The target is a Cro/C1-type HTH DNA-binding domain-containing protein.

Target sequence: MDGMDIKIAISLNKLLVASKIFKKIDDKLDPIATSYNKIALDADIRKATVSDTFNSKSIPRSTTLILIVEAMGYKLYDFAKIYDSITNDEILEFEKSITKH

Starting minibinder sequence: MKKRLITQLRLLLVDPKKSPEEAKEVAEEIIEEDPEDEEENERIRRLVNSKNAEKDMEEIVRLLLRKIRRMQ

Here is the predicted structure of the unmutated complex.
Amino acid sequence: MDGMDIKIAISLNKLLVASKIFKKIDDKLDPIATSYNKIALDADIRKATVSDTFNSKSIPRSTTLILIVEAMGYKLYDFAKIYDSITNDEILEFEKSITKH
Amino acid sequence: MKKRLITQLRLLLVDPKKSPEEAKEVAEEIIEEDPEDEEENERIRRLVNSKNAEKDMEEIVRLLLRKIRRMQ
């Protein structure tokens, strides 16, 4: 199952970054979760679980993944499309940015 | 419903290098719903069809979001 935790982390980080940019463009709208704390609160899961998932320290349960995605205001298929698009170069770049292990 | 369109705009920001074609589609959908401001429509079309669309994606999103807000 090589790199699945990394691809999940990359996909979630891309969604979170997009949400942060969007909130800067329009700060008056939807309560969009742009932090691990807010995601954890909205998903009713521990912040450590959110952090570990975003940093590829663990593979989340399917229900946890779905809750995180929905807490950010996306649908599961939005995540899936990004996940399927992740390239090997992106995996290598992510690994370098987070120091191995 | 306009919430899904707003989500689609956020998704354009995920990977600006890969989103210009999606931006063209979303832009035409939104223009169809709010077609009256021809200057605004022409500017949006120019931006999404330009070779610099990837660099202009935040401005494209800003313009399209402004259209969506008038739909309410």

Every structure and binding outcome here is a computed prediction, and none has been measured.

The first mutant changes Arg10 to Gln and Val14 to Leu in the binder's first helix, and predicted affinity falls sharply. Arg10 lies against the target's Phe22, Ile32 and Tyr74 and hydrogen-bonds to the backbone of Gly73. The shorter, neutral Gln keeps Phe22 and Ile32 and hydrogen-bonds to Tyr74, but gives up that backbone bond. Leu14 trades the target's Ile82 for Ala18, and the binder's Leu13, Glu58 and Val61 all lose some contact. Either substitution could be responsible.

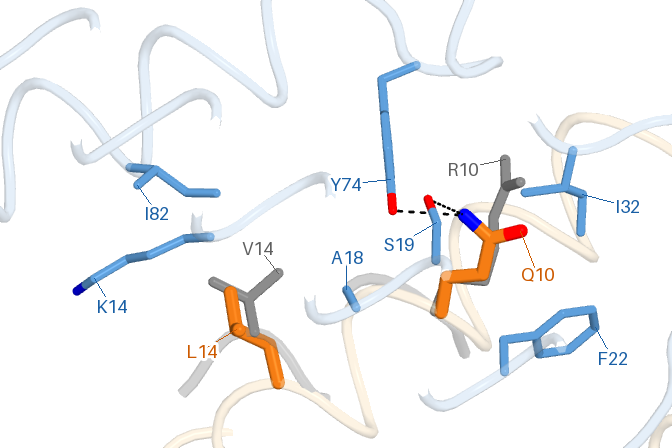
Arg10 to Gln and Val14 to Leu near the target's Lys14, Phe22, Tyr74 and Ile82, with old side chains gray, new ones orange and target residues blue. Dashes in these pictures mark polar contacts in a single prediction; a bond that most other predictions lack is treated as absent in the text.

Next come Thr7 to Arg, Arg10 to Met, Asp15 to Trp and Glu58 to Trp. Predicted affinity is much lower. Arg7 forms a salt bridge with the target's Asp78, but the binder's Arg4 loses its own bridge to that residue. Trp15 reaches the target's Lys81, Ile82 and Ser85, while Trp58, in the fourth helix, lets go of Ile21. Met10, lacking arginine's hydrogen-bonding tip, loses the Gly73 bond as well as Ile32. New contacts evidently need not make up for old ones.

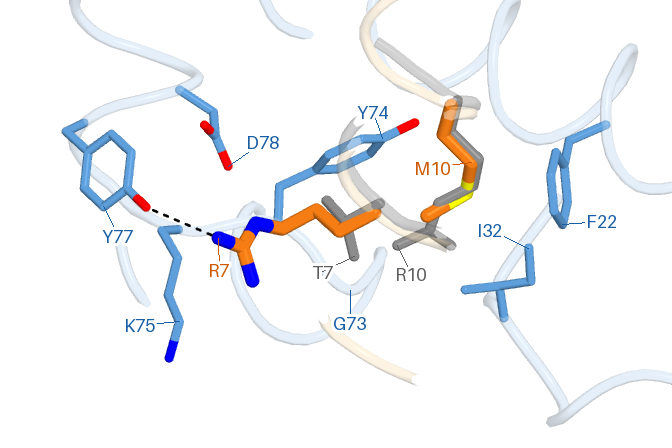
Arg10 to Met and Thr7 to Arg, with the target's Phe22, Gly73, Tyr74 and Asp78.

With Arg10 to Ser, Leu13 to Met and Val14 to Ala, predicted affinity again drops steeply. Ser10 hydrogen-bonds to the target's Tyr74 but no longer reaches Ile32 or Gly73. Met13 retains the target's Ala18 and Ile21 and loses Phe22, and Ala14 only grazes its neighbors. The likely cost is a looser fit of the first helix against this largely hydrophobic surface.

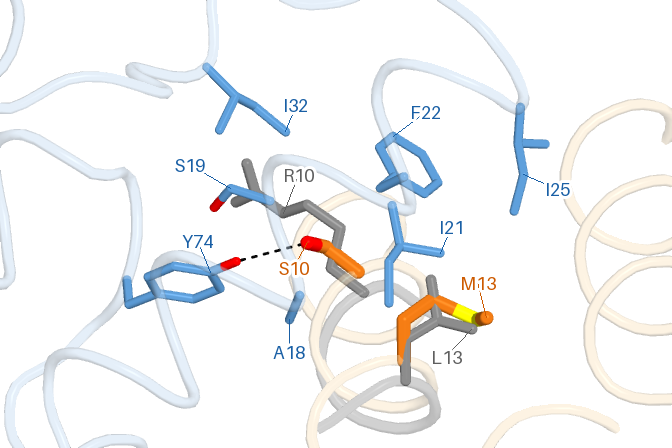
Arg10 to Ser and Leu13 to Met beside the target's Ala18, Ile21, Phe22 and Tyr74.

Changing Leu11 to Pro and Val61 to Ala makes predicted affinity far lower, and the binder cannot be placed reliably on the target. Leu11 ordinarily rests on the target's Tyr74 and Asp78, and Val61 on Phe22 and Ile25. Proline has no backbone NH to donate within a helix, so it may distort the first helix just as Ala61 removes bulk from the fourth.

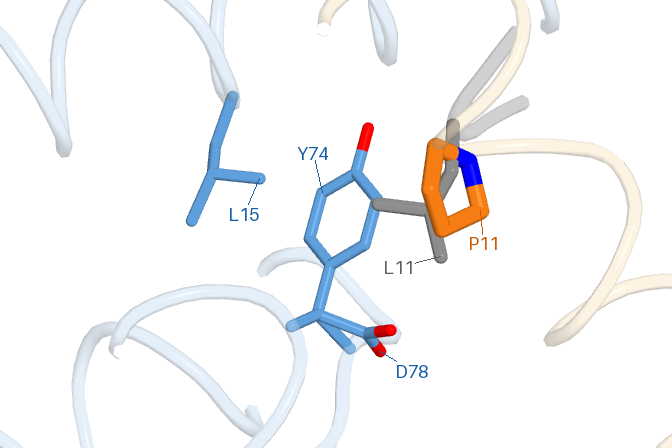
Leu11 to Pro, with the target's Leu15, Tyr74 and Asp78.

The pair Leu13 to Gln and Leu65 to His also brings a large fall in predicted affinity. Leu13 spans the target's Ala18, Ile21 and Phe22, whereas Gln holds only Ile21, plausibly because an amide suits this nonpolar patch poorly. In the fourth helix, His65 keeps the leucine's contacts and adds a hydrogen bond to the target's Asp26, but the binder's Arg69 loses its salt bridge to that same aspartate.

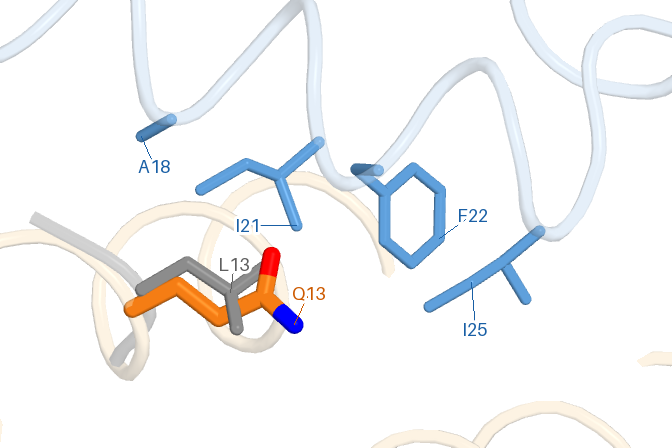
Leu13 to Gln against the target's Ala18, Ile21, Phe22 and Ile25.

Now take Ile6 to Met, Asp15 to Glu and Val61 to Ala. Predicted affinity is far lower. Met6 touches the target's Phe22, as Ile did. Glu15, in a loop, gains a salt bridge with the target's Lys14, though it also approaches the negatively charged Glu90. Ala61 leaves Phe22 and only brushes Ile25, and the binder's Arg4 loses its bridge to Asp78. Both mutants with Ala61 fare badly, which suggests that valine's bulk matters, although neither tests it alone.

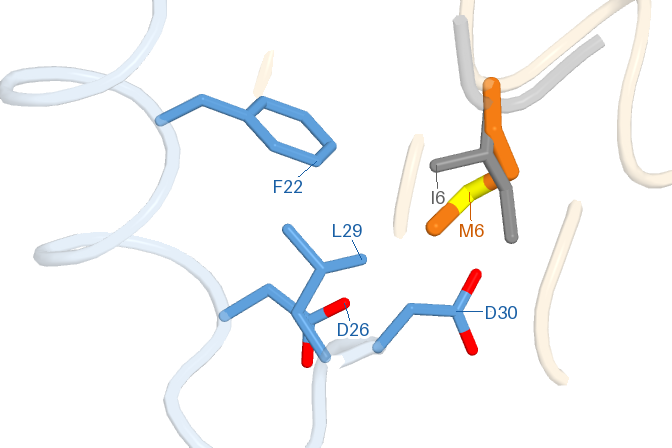
Ile6 to Met near the target's Phe22, Asp26, Leu29 and Asp30.

The following mutant combines Val14 to Leu, Glu22 to Tyr, Leu65 to Met and Arg69 to Gln. Predicted affinity falls a long way, and no trustworthy bound arrangement emerges. The original Val14 touches the target's Lys14 and Ile82, Glu22 skims Lys81, Leu65 meets Phe22 and Asp26, and Arg69 pairs with Asp26. A neutral Gln cannot form that salt bridge, but without a dependable structure the cause stays open.

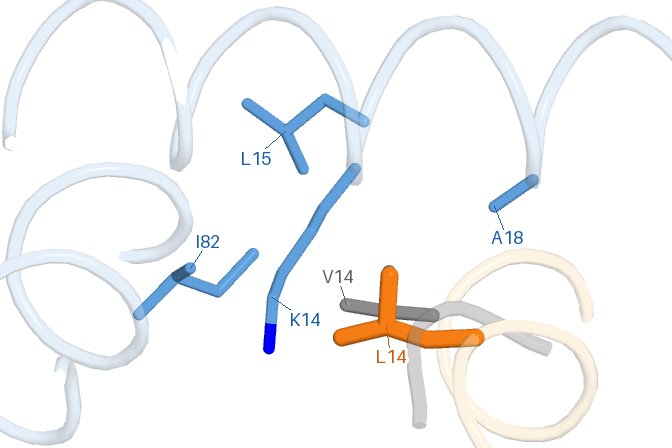
Val14 to Leu among the target's Lys14, Leu15, Ala18 and Ile82.

For Thr7 to Val, Glu38 to Pro and Glu58 to Gln, predicted affinity is essentially unchanged. Val has nearly the shape of Thr and sits on the target's Tyr74 in the same way. Gln58 keeps Ile21 and Ile25, suggesting that the glutamate's charge is dispensable. Position 38, in the third helix, stays clear of the target. The starting sequence remains the best design so far.

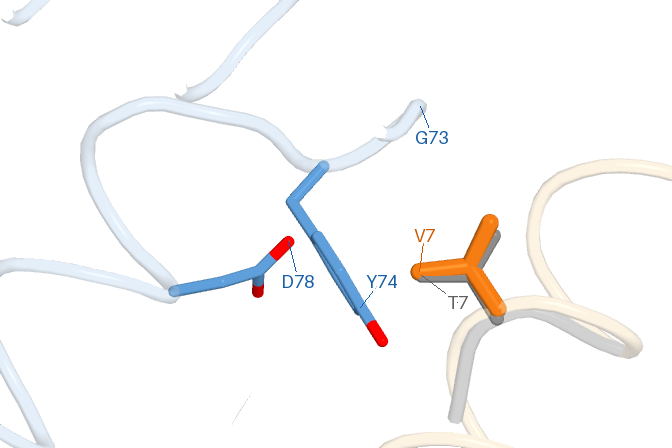
Thr7 to Val, with the target's Gly73, Tyr74 and Asp78.

Thr7 to Val appears again, this time with Glu21 to Gly and Leu65 to Thr, and predicted affinity rises. Val7 still meets the target's Tyr74, and position 21, in the second helix, has no stable contact before or after. The smaller Thr65 stays on the target's Asp26 and exchanges Phe22 for Leu29. Meanwhile the binder's Ile6 reaches Asp30, and Arg10 gains a salt bridge with it. Perhaps less bulk at 65 lets the binder settle against this target loop, though that substitution is not isolated. All three carry forward in the best design so far.

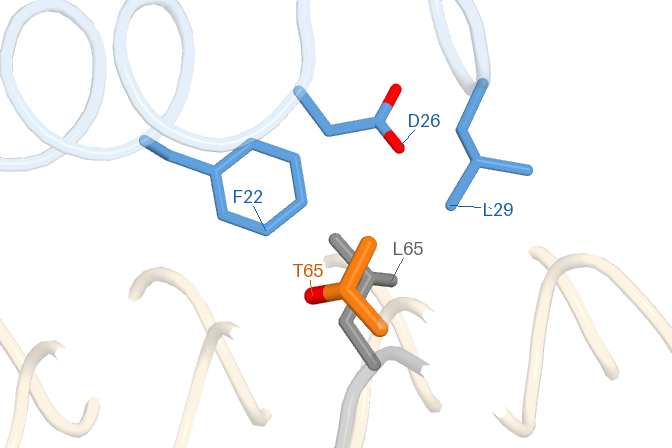
Leu65 to Thr beside the target's Phe22, Asp26 and Leu29.

On that background we have Arg4 to Asn, Ile6 to Lys, Arg10 to Lys and Arg69 to Lys. Predicted affinity is much lower. Asn4 loses the target's Tyr77 and the salt bridge to Asp78. Lys6 hydrogen-bonds to the backbone of the target's Leu29 but leaves Phe22. Lys10 and Lys69 preserve their bridges to Asp30 and Asp26, yet Lys10 loses Ile32 and the Gly73 bond, and Lys69 loses Leu29. Charge alone may not replace arginine's broad, flat end.

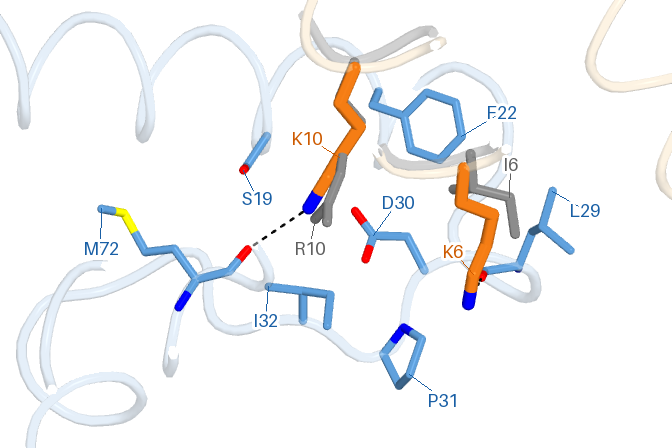
Arg10 to Lys and Ile6 to Lys, with the target's Phe22, Leu29, Asp30, Ile32 and Met72.

Two substitutions in the first helix, Ile6 to Val and Val14 to Ala, give higher predicted affinity. Val6 keeps the target's Phe22 and Leu29 while leaving Asp30, and Ala14 keeps the target's Lys14 while leaving Ile82. The binder's Asp15 now forms a salt bridge with that lysine, although Asp15 also nears the target's Glu90 and the binder's Lys18 nears Lys14, both potentially repulsive pairings. Smaller side chains may let the loop draw closer. The earlier fall with Ala14 therefore may have come from its companion substitutions. This mutant becomes the best design so far.

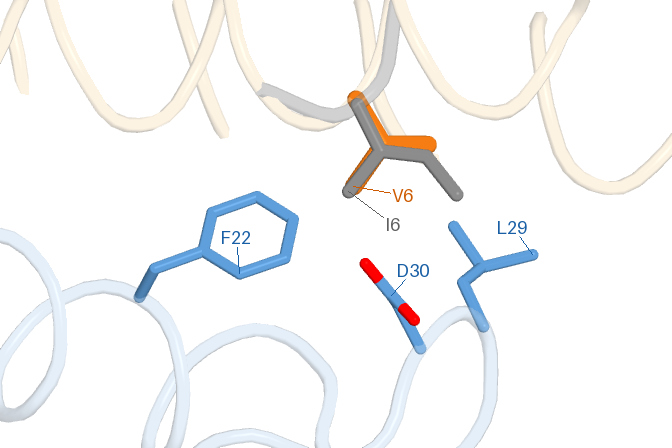
Ile6 to Val near the target's Phe22, Leu29 and Asp30.

Val6 to Ile and Ala14 to Val, together with Leu9 to Ala and Glu58 to Gln, leave predicted affinity about level. Ile6 touches only the target's Phe22, Ala9 gives up a glancing contact with it, and Gln58 behaves like Glu. Val14 regains the target's Ile82, while the Asp15 salt bridge and both nearby like-charge pairings disappear. These changes may offset one another, so the smaller residues at 6 and 14 are not strict requirements. The best design so far stands.

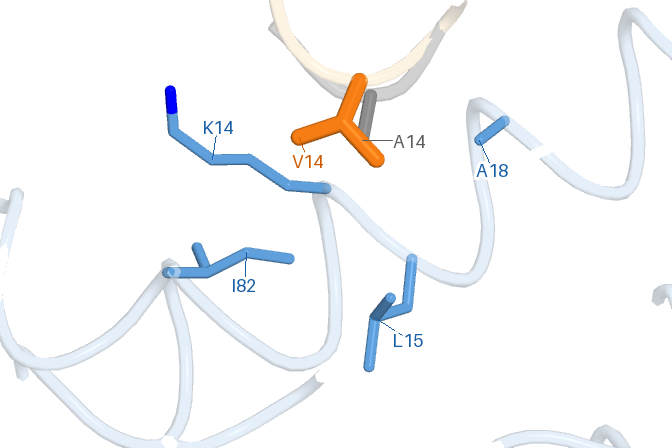
Ala14 to Val among the target's Lys14, Leu15, Ala18 and Ile82.

When the substitutions are Ala14 to Ile, Asp15 to Asn and Thr65 to Leu, predicted affinity falls markedly. Ile14 adds the target's Ala18 and Ile82, and Leu65 trades Ile25 for Phe22 and Leu29. The neutral Asn15, however, loses the bridge to the target's Lys14, and the binder's Arg4 and Val6 lose Tyr77 and Leu29, respectively. Extra bulk may shift the first helix, but its effect cannot be separated from that of the lost charge.

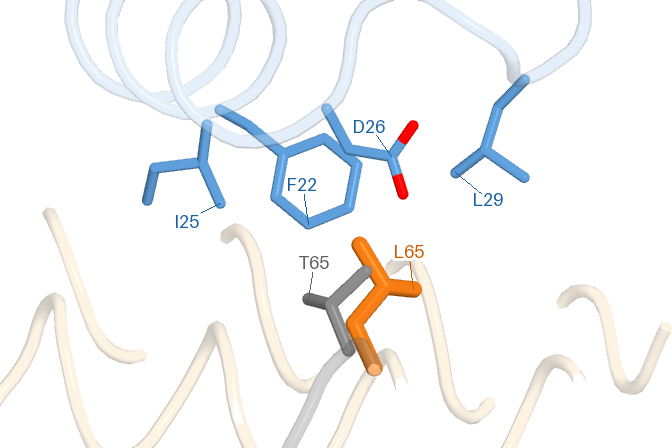
Thr65 to Leu against the target's Phe22, Ile25, Asp26 and Leu29.

Another mutant carries Val6 to Asn, Arg10 to Tyr and Arg69 to Trp. Its predicted affinity is far lower, and its position on the target is uncertain. Asn puts a polar group where Val meets the target's Phe22 and Leu29, and the aromatic rings cannot reproduce the arginines' salt bridges to Asp30 and Asp26. Any of these could contribute.

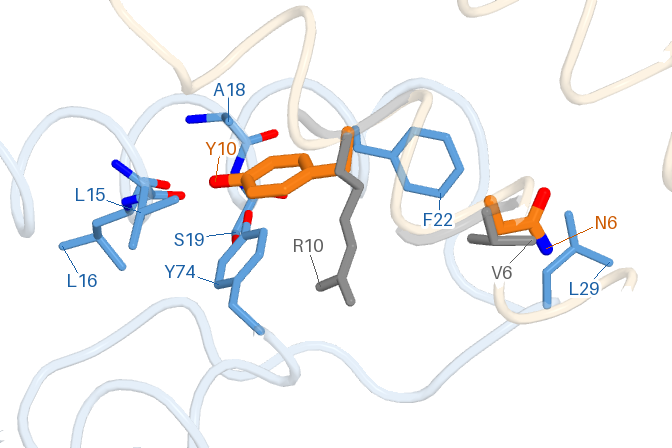
Arg10 to Tyr and Val6 to Asn, overlaid on the earlier design's pose, with the target's Phe22, Leu29 and Tyr74.

With Glu22 to Asp, Glu33 to Leu, Glu39 to Ala and Glu54 to Gly, predicted affinity rises. Asp22, in the second helix, keeps the salt bridge that Glu makes with the target's Lys81, and the other positions lie away from the interface. The contacts do not explain the gain, which might reflect the binder's reduced negative charge or a change in its fold. All four substitutions pass into the best design so far.

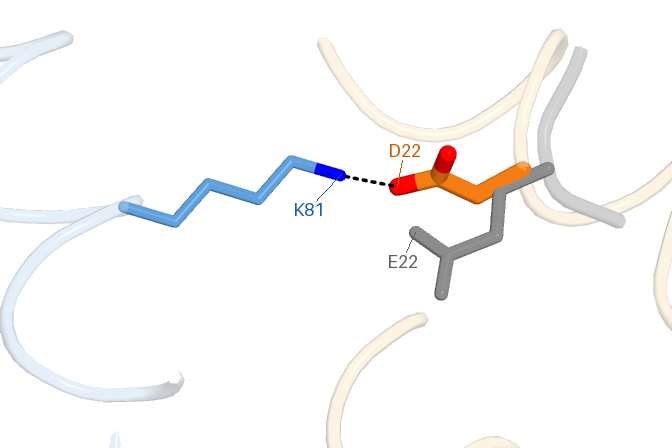
Glu22 to Asp with the target's Lys81.

Leu13 to Ala and Glu58 to Asp send predicted affinity sharply down. Ala13 leaves the target's Ala18 and Phe22 and makes only faint contact with Ile21 and Ile25, while the shorter Asp58 no longer reaches Ile21. The binder's Asp15 also loses its bridge to the target's Lys14. Both substitutions pull side chains back from the same hydrophobic patch, which probably accounts for the fall.

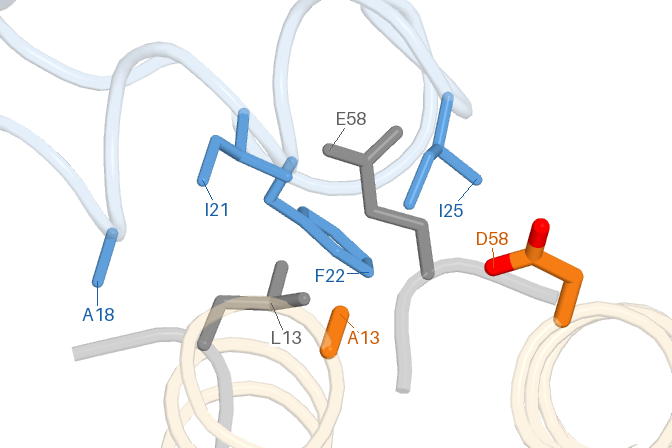
Leu13 to Ala and Glu58 to Asp, with the target's Ala18, Ile21, Phe22 and Ile25.

The best design overall thus carries Val6, Val7, Ala14, Gly21, Asp22, Leu33, Ala39, Gly54 and Thr65. Its predicted affinity is far higher than that of the starting design, and its interface is modelled with confidence.

Final sequence: MKKRLVVQLRLLLADPKKSPGDAKEVAEEIIELDPEDEAENERIRRLVNSKNAGKDMEEIVRLLTRKIRRMQ

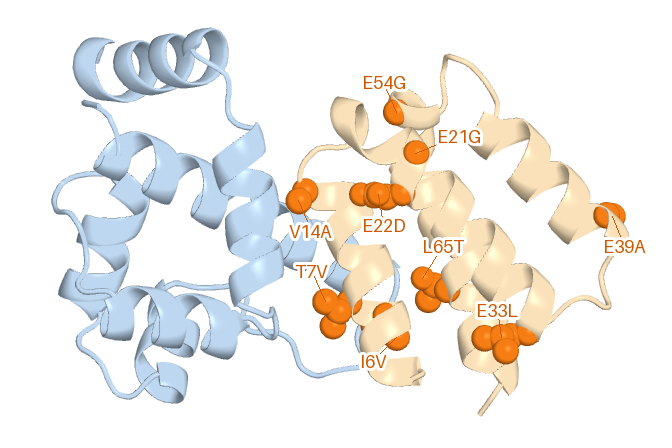
The whole final complex, with the target pale blue, the binder pale orange and side chains that differ from the start as orange spheres.

So what does this target want? The predictions favor a binder whose first and fourth helices cover the target's Ala18, Ile21, Phe22, Ile25, Leu29 and Tyr74. That means leucines at binder positions 11 and 13, valine at 61, and a side chain as long as Glu or Gln at 58. Arg10 lies across the target's Phe22, Ile32 and Tyr74, and every mutant replacing it has much lower predicted affinity, though always alongside other substitutions. Compact residues suit the surrounding binder positions: Val or Ile at 6, Val or Thr at 7, Ala or Val at 14, and Thr at 65.

Around this center, the predictions favor complementary charges, with the binder's Arg4 facing the target's Asp78, Arg69 facing Asp26, Asp15 facing Lys14, Lys18 facing Glu90 and Asp22 facing Lys81. They argue against proline in the first helix, polar residues at 6 or 13, alanine at 13 or 61, Leu or Ile at 14, and new contacts that come at the expense of established ones.